The target is the RNA polymerase sigma-70 region 2 domain-containing protein from Flavobacterium.

Target sequence: MYFFSENNEQFVKSFSGLSEILVKLKKGDASAYKILFDQYYDILCVYSVRYCDSYDMAQDIVQDIFVDFWNEKRYLKIEDSLGAYLHRAVRNNSVVEM

Starting nanobody, numbered sequentially along the chain: QVQLQESGGGLVQAGGSLRLSCVASGRTISDDLIVWFRQAPGKERKFVAAIDGGSTLYAESVKGRFTISRDNAKNTVHLQMNSLKPEDTAVYYCHSWDDEEQQYYWGKGTQVTVSS

Predicted complex (target, then binder):
């Protein structure tokens, strides 16, 4: 979890860290999935463009990653960081879609 | 450990310009994807602009007004913001994902306030 200053505590709280989100997902908290999407969808799209060179395609790829992540309950089996999982998924799916 | 430091924010009248800088320390960022985000009070963080090698990407709301660039000699990324509007008021953050460390890096942010 990356924190800014004490004066930005509301911003840091609204930007939930990936380890906190993963813990909540493993407890079956579906609201954590919405938080993950709201806070990380745009970030992952930008990283997908690195491989597929199309923002429209990146949006579809990242949306499919999130759908698969939830439907297959991928969060239950994550043994490394959620960030590493998501970036690996973006790279693998963006290269394949090319 | 990578550290990112933004600077160049301030108060400016609508139509004015500001130039933001993001200086990296702890690693060379010349090959990194560097992204600017902004967050207005009470809003979600939004993508602004990104630079990856020689390629750039802009949010539709800033195209033609903002320019992202990189100065590899200074390990710095810049965001030139022209024709500023009150809706550009936000804290601006620079961002990187470090594949080797498997970590996100964010700066502390720099406030931009555009008055009418």
């Amino acid at each position: 979890m990356y924190f800014f200053s004490e004066n930005n505590e509301q911003f840091v709280k609204s930007f939930s860290g990936l380890s906190e989100i993963l813990v909540k997902l493993k407890k079956g908290d579906a609201s954590a999935y919405k938080i993950l999407f709201d806070q990380y969808y745009d970030i992952l799209c930008v990283y997908s463009v690195r491989y597929c060179d199309s923002y429209d395609m990146a949006q579809d790829i990242v949306q499919d990653i999130f759908v698969d992540f939830w439907n297959e309950k991928r969060y239950l089996k994550i043994e490394d960081s959620l960030g590493a999982y998501l970036h690996r998924a973006v790279r693998n799916n963006s290269v394949v879609e090319m | 450990q990578v550290q990112l430091q933004e600077s160049g924010g301030g108060l400016v009248q609508a139509g004015g310009s500001l130039r933001l800088s993001c200086v990296a320390s702890g690693r060379t960022i010349s090959d990194d994807l560097i992204v600017w985000f902004r967050q207005a009070p009470g809003k979600e963080r939004k993508f602004v602009a990104a630079i990856d090698g020689g390629s750039t990407l802009y949010a539709e709301s800033v195209k033609g007004r903002f320019t992202i660039s990189r100065d590899n000699a200074k390990n710095t990324v810049h965001l030139q913001m022209n024709s500023l509007k009150p809706e550009d008021t936000a804290v601006y953050y620079c961002h990187s994902w470090d594949d080797e460390e498997q970590q996100y890096y964010w700066g502390k942010g720099t406030q931009v306030t555009v008055s009418s």

All structures and binding outcomes here are computed predictions, not measurements.

Round 1. Binder Asp32, in CDR1, grazes target Arg50. Is the predicted effect of Asp32→Glu on affinity positive, negative or null?

Result: Positive, and this becomes the baseline. Glu32 has no stable contact, but the binder shifts and its Glu44 meets target Asp38. These contacts do not explain the gain.

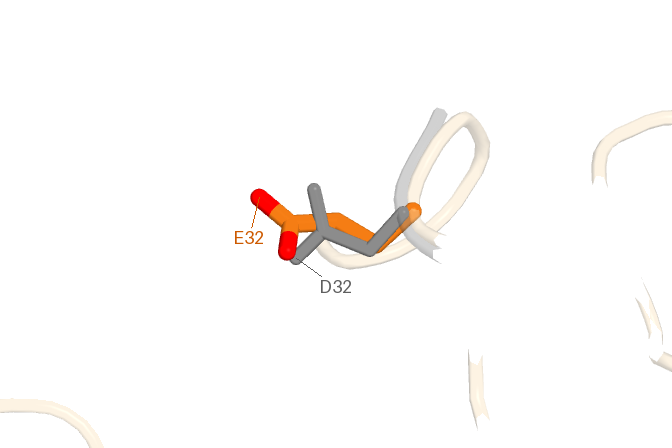
Asp32→Glu, old side chain gray and new orange; target residues, blue in close-ups, are too distant to appear. Dashes in these pictures mark polar contacts in a single prediction; the text counts only contacts that most of the models share.

Round 2. Binder Ser55 (CDR2) and Tyr105 (CDR3) have no lasting contact with the target. In which direction does Ser55→Arg + Tyr105→Asn push predicted binding?

Result: Upward, and both substitutions are kept. Arg55 forms a salt bridge with target Asp53 and a hydrogen bond to the backbone of target Arg50, while binder Glu44 pairs with target Lys13. Asn105 stays free, so the new charge pairs are the likelier cause, though neither substitution is tested alone.

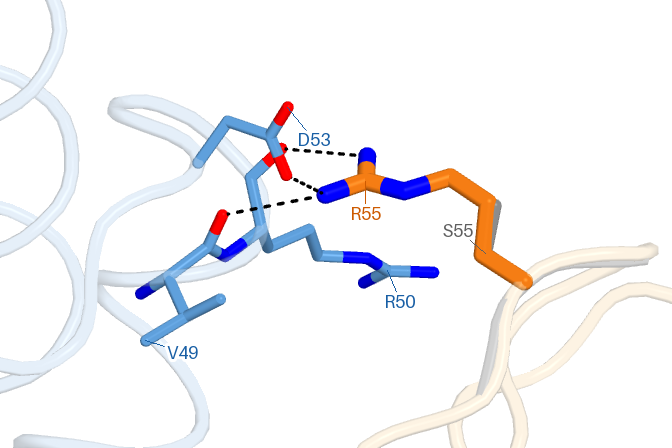
Ser55→Arg with target Val49, Arg50 and Asp53.

Round 3. Binder Ala50, in CDR2, brushes target Val46. With Ala50→Gly, would modelled binding get stronger?

Result: No, it would stay about the same, and the baseline stands. Gly50 loses that light contact, suggesting that the methyl group contributes little.

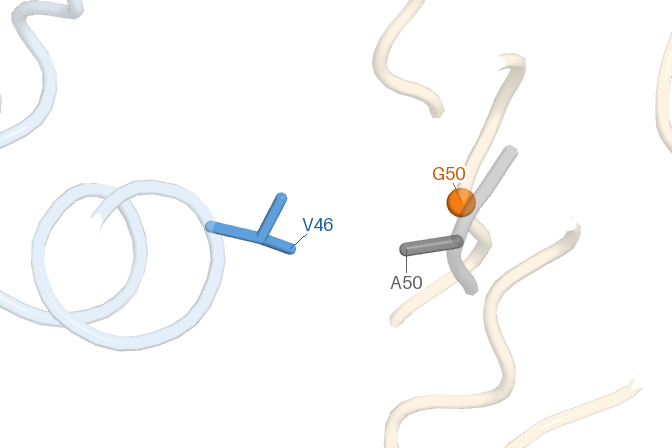
Ala50→Gly with target Val46.

Round 4. Binder Leu33, in CDR1, rests against target Tyr47 and Arg50, and Ala50 skims target Val46. Is the Leu33→Tyr + Ala50→Asp variant predicted to bind more strongly?

Result: No, it appears far weaker and is dropped. Both positions keep their partners, but the binder moves and its Glu44 loses the bridge to target Lys13. The bulkier ring or a charge beside nonpolar target Val46 could be responsible.

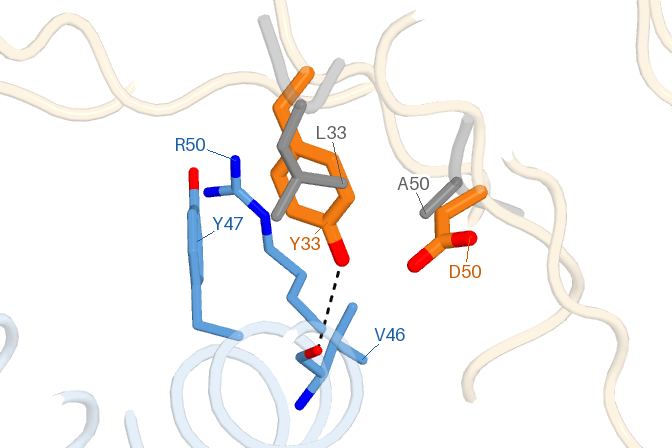
Leu33→Tyr + Ala50→Asp with target Val46, Tyr47 and Arg50.

Round 5. Binder Asp31 (CDR1) just reaches target Arg50, while Arg55 bonds to that residue's backbone and pairs with target Asp53. Is Asp31→Leu + Arg55→Asn good or bad news for binding?

Result: Bad news: predicted binding suffers badly, so neither is kept. Neither new residue engages the target, and binder His95 trades target Tyr47 for Ile43. Short, neutral asparagine probably cannot replace arginine's reach and charge.

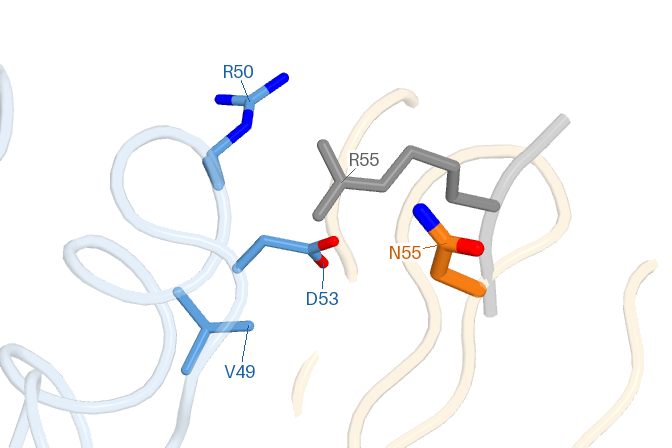
Arg55→Asn with target Val49, Arg50 and Asp53.

Round 6. Binder Glu32 and Ser96 (CDR3) lightly touch target Arg50 and Tyr47, respectively. Is Glu32→Asp + Ser96→Asn a gain or a loss for predicted binding?

Result: Seemingly neither, and the baseline stays. Both light contacts persist, though a few others lapse. Restoring aspartate at no evident cost suggests that glutamate is not essential at position 32.

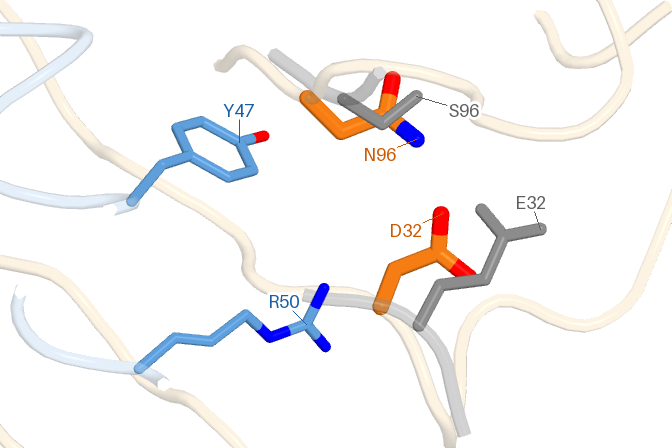
Glu32→Asp + Ser96→Asn with target Tyr47 and Arg50.

Round 7. In CDR3, binder Gln102 lies against target Ala84, while Tyr104 contacts target Leu18, Tyr40, Ile43 and His87, hydrogen-bonding to the last. Is the computed effect of Gln102→Glu + Tyr104→Met on affinity positive, negative or null?

Result: Positive, and both join the baseline. Glu102 keeps target Ala84 and adds a salt bridge to target Arg88, while Met104 touches only target Tyr40. The charge pair, an easier fit for flexible methionine, or both may outweigh the lost ring contacts.

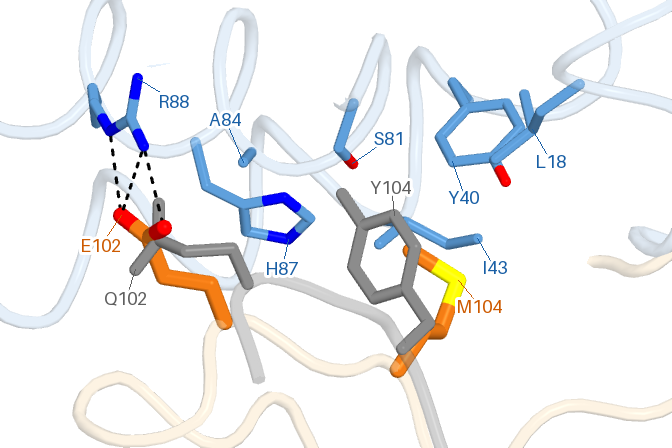
Gln102→Glu + Tyr104→Met with target Tyr40, Ala84, His87, Arg88 and neighbours.

Round 8. Binder Leu33 nestles among target Val46, Tyr47 and Arg50, and Asp52 (CDR2) forms a salt bridge with that arginine. Which way does Leu33→Ile + Asp52→Ser push predicted binding?

Result: Sharply downward, and the pair is discarded. Ile33 retains only target Val46, and Ser52 hardly reaches target Arg50. Loosening two holds on the same arginine plausibly explains the drop.

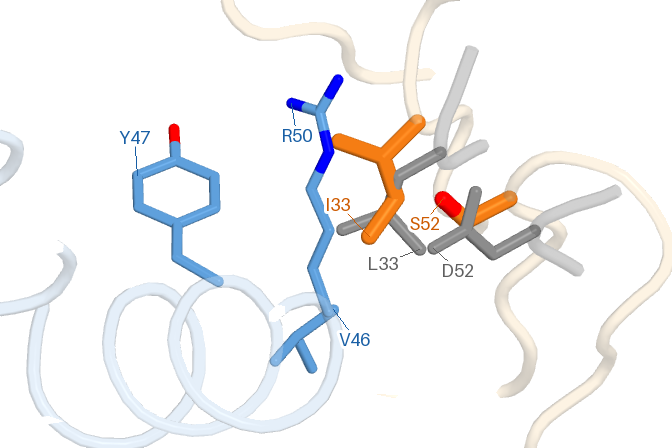
Leu33→Ile + Asp52→Ser with target Val46, Tyr47 and Arg50.

Round 9. Binder Asp52 and Glu102 pair with target Arg50 and Arg88, respectively. If the binder carried Asp52→Tyr + Glu102→Trp, would its modelled binding strengthen?

Result: No, it would weaken greatly, so the baseline holds. In a shifted pose, Tyr52 leans on target Arg50 and Trp102 on target Gly83. Both salt bridges are gone, and large neutral rings seem poor replacements for the acids.

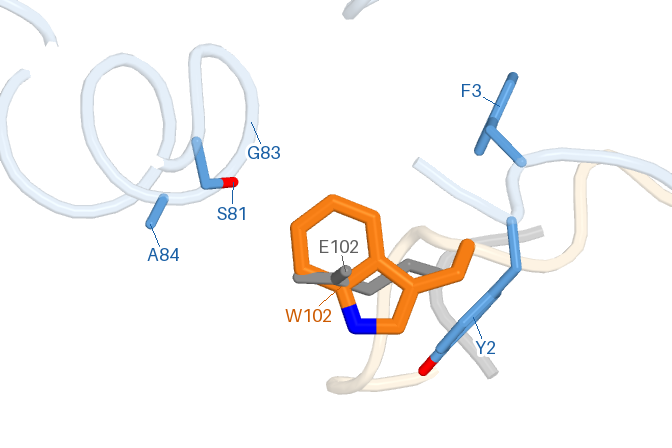
Glu102→Trp with target Tyr2, Phe3, Ser81, Gly83 and Ala84.

Round 10. Binder Asp99 (CDR3) has no regular partner, and Met104 touches target Tyr40. Is the Asp99→Glu + Met104→Tyr variant expected to bind more strongly?

Result: No, it appears weaker and is set aside. Glu99 remains unengaged. Tyr104 recovers its earlier contacts, while binder Glu102 loses its bridge to target Arg88. Methionine may suit this loop better despite touching less.

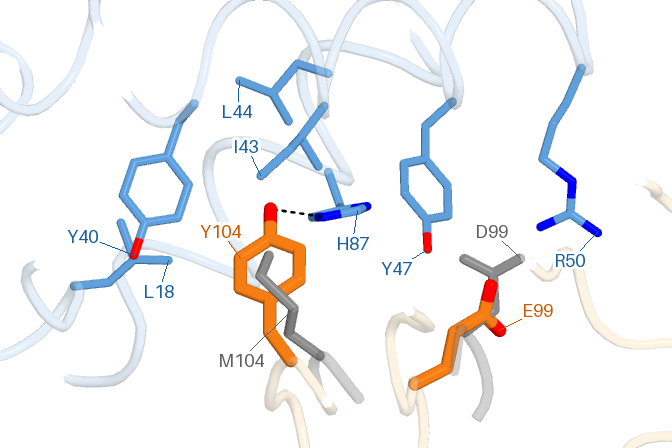
Asp99→Glu + Met104→Tyr with target Leu18, Tyr40, Ile43, His87 and neighbours.

Round 11. In CDR1, binder Glu32 grazes target Arg50, and Ile34 makes no sustained contact. Is Glu32→Gly + Ile34→Val good or bad news for predicted binding?

Result: Neutral news, leaving the baseline unchanged. Neither new residue holds the target, which probably explains the tolerance. Binder Glu102 loses its bridge to target Arg88 here too, so that bridge may be dispensable.

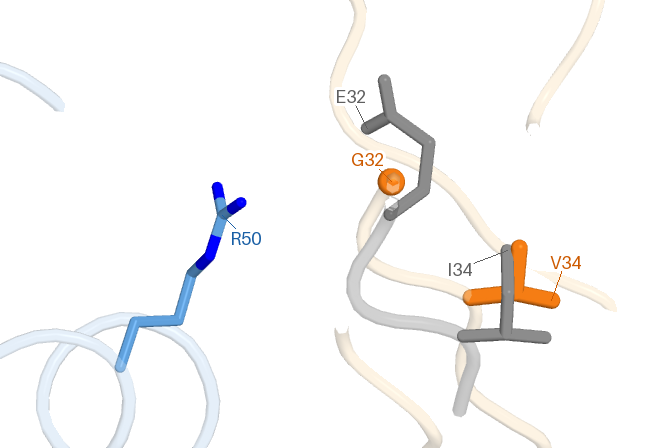
Glu32→Gly + Ile34→Val with target Arg50.

Round 12. Binder Gly54, in CDR2, sits clear of the target. Is Gly54→Ser a gain or a loss for computed binding?

Result: Seemingly a wash, and glycine stays. Ser54 also finds no partner, so the small added side chain presumably has little to affect.

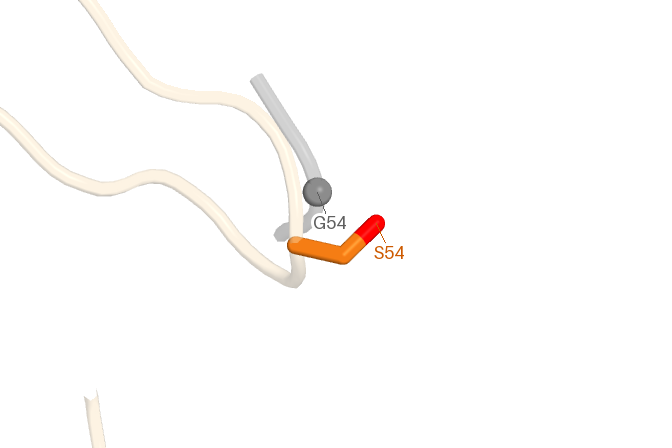
Gly54→Ser, with no target residue near enough to show.

Round 13. In CDR3, binder Trp97 spans target Tyr47, Gly83, Ala84 and His87, while Asp99 is unengaged. Is the predicted effect of Trp97→His + Asp99→Val positive, negative or null?

Result: Strongly negative, and neither is adopted. His97 settles against target Tyr40, Ile43 and His87, and Val99 reaches target Tyr47. The binder shifts and loses its hold on target Lys13. The smaller ring likely cannot fill tryptophan's place, though valine may also disturb the loop.

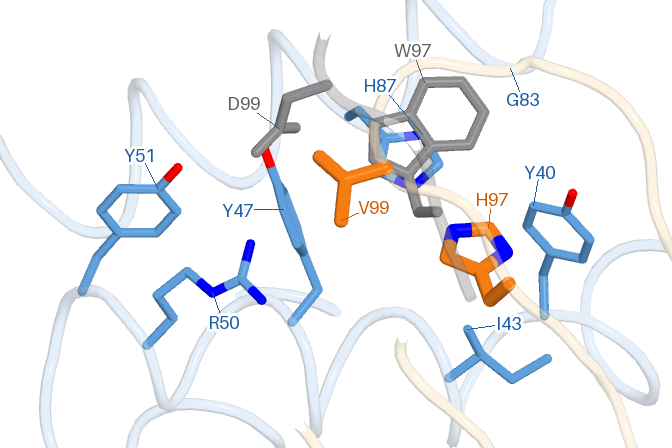
Trp97→His + Asp99→Val with target Tyr40, Ile43, Tyr47, His87 and neighbours.

Round 14. Binder Glu32 skims target Arg50, and Gly54 has no partner. In which direction does Glu32→Gly + Gly54→Ser push modelled binding?

Result: Nowhere; it stays put, as does the baseline. Neither new residue engages, and binder Glu102 again lets go of target Arg88. Both substituted positions appear peripheral.

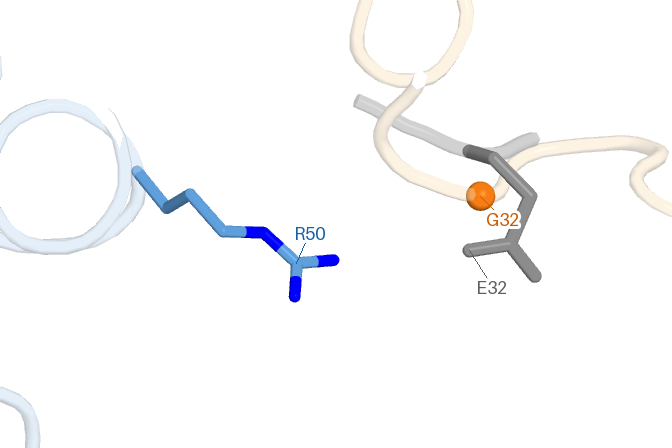
Glu32→Gly with target Arg50.

Round 15. Binder Asp52 pairs with target Arg50, and Glu102 contacts target Ala84 and Arg88. Would Asp52→Glu + Glu102→Pro make predicted binding stronger?

Result: No, it would be much weaker, and the pair is rejected. Glu52 preserves its salt bridge, but the pose changes and Pro102 only brushes target Gly83, Ala84 and His87. Proline may distort CDR3, or the longer acid may displace the binder.

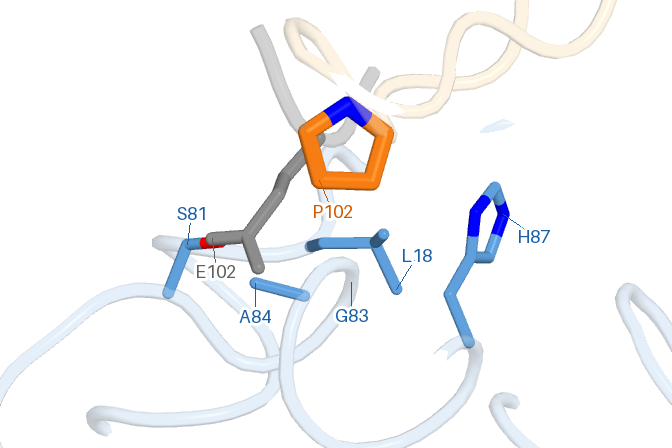
Glu102→Pro with target Leu18, Ser81, Gly83, Ala84 and His87.

Round 16. Binder Glu102 contacts target Ala84 and Arg88, and Met104 rests on target Tyr40. Is the Glu102→Asn + Met104→Tyr variant predicted to bind more tightly?

Result: No, it appears weaker and is not kept. Asn102 retains target Ala84 without the salt bridge, and Tyr104 regains its broad contacts. This nearly reverses round 7 and again suggests a preference for glutamate with methionine, without separating their roles.

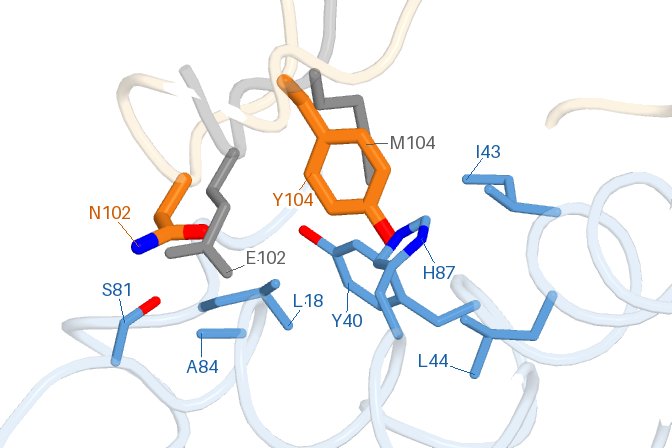
Glu102→Asn + Met104→Tyr with target Tyr40, Ile43, Ala84, His87 and neighbours.

Round 17. Binder Asp52 pairs with target Arg50, while Arg55 holds target Asp53 and the backbone of target Val49. Is Asp52→Ile + Arg55→Pro good or bad news for binding?

Result: Bad news: computed binding falls, and the baseline remains. Ile52 still lies against target Arg50, but Pro55 disengages. Removing both of these CDR2 charge pairs is the likely cost.

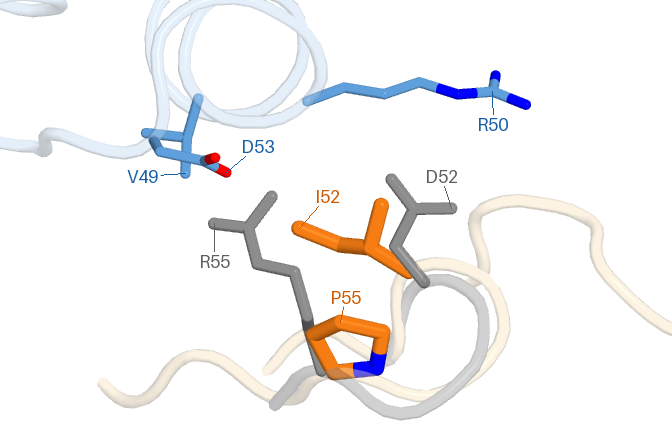
Asp52→Ile + Arg55→Pro with target Val49, Arg50 and Asp53.

Round 18. Binder Val35 (CDR1) sits against target Val46, and Glu102 contacts target Ala84 and Arg88. Is Val35→Gln + Glu102→Asp a predicted gain or loss?

Result: Seemingly a loss, so neither carries forward. Asp102 keeps both partners, and Gln35 adds a hydrogen bond to the backbone of target Ile43, but the binder shifts and releases target Lys13. A longer polar residue on a hydrophobic patch, or a shorter acid, may force that move.

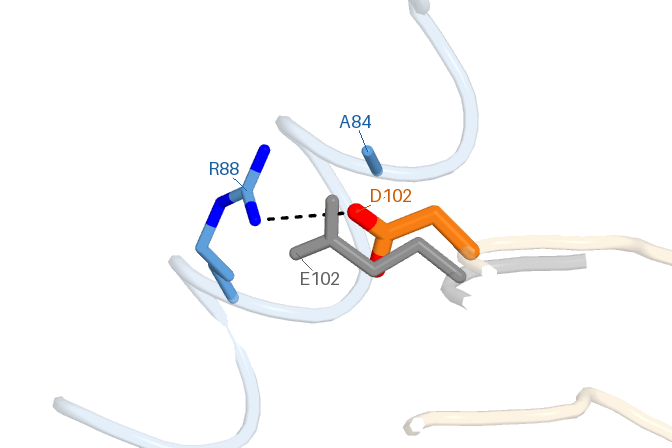
Glu102→Asp with target Ala84 and Arg88.

Round 19. Binder Thr28, in CDR1, has no stable target contact. Is the modelled effect of Thr28→Asn positive, negative or null?

Result: Null, and threonine stays. Asn28 is equally unengaged, probably lying outside the interface. Binder Glu102 loses its bridge to target Arg88 without evident penalty.

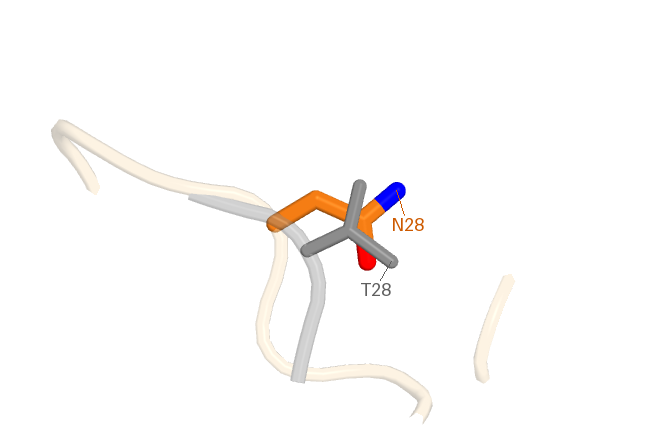
Thr28→Asn, with no target residue near enough to show.

The best design is the baseline from round 7, carrying Asp32→Glu + Ser55→Arg + Gln102→Glu + Tyr104→Met + Tyr105→Asn. It is predicted to bind far better than the starting nanobody, and its interface is modelled with confidence.

Final sequence: QVQLQESGGGLVQAGGSLRLSCVASGRTISDELIVWFRQAPGKERKFVAAIDGGRTLYAESVKGRFTISRDNAKNTVHLQMNSLKPEDTAVYYCHSWDDEEEQMNWGKGTQVTVSS

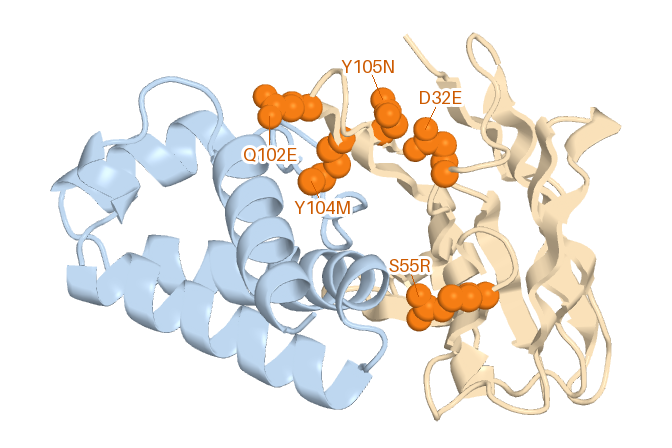
The final complex, target pale blue and binder pale orange, with side chains that differ from the start as orange spheres.

The predictions favor a hydrophobic centre with matched charges around it. Binder Leu33, Val35, Phe37, Phe47 and Trp106 together cover target Ile43, Val46 and Tyr47, while the large ring of binder Trp97 spans target Tyr47 and His87. Around them, the favored binder has a short acid at 52 for target Arg50, a long basic side chain at 55 for target Asp53, and Glu44 beside target Lys13. In CDR3, acidic Glu102 with flexible Met104 fares best, although the bridge to target Arg88 can lapse without cost.

Binder positions 28, 32, 34 and 54 tolerate the small substitutions tried. The predictions disfavor variants that remove the charges at 52 or 55, shrink Trp97, reshape Leu33, restore Tyr104, put tryptophan or proline at 102, or place polar groups against target Val46. Each of those warnings comes from paired substitutions, so individual blame remains uncertain. Extra contacts alone do not ensure better predicted binding, especially when they move the binder off its existing partners.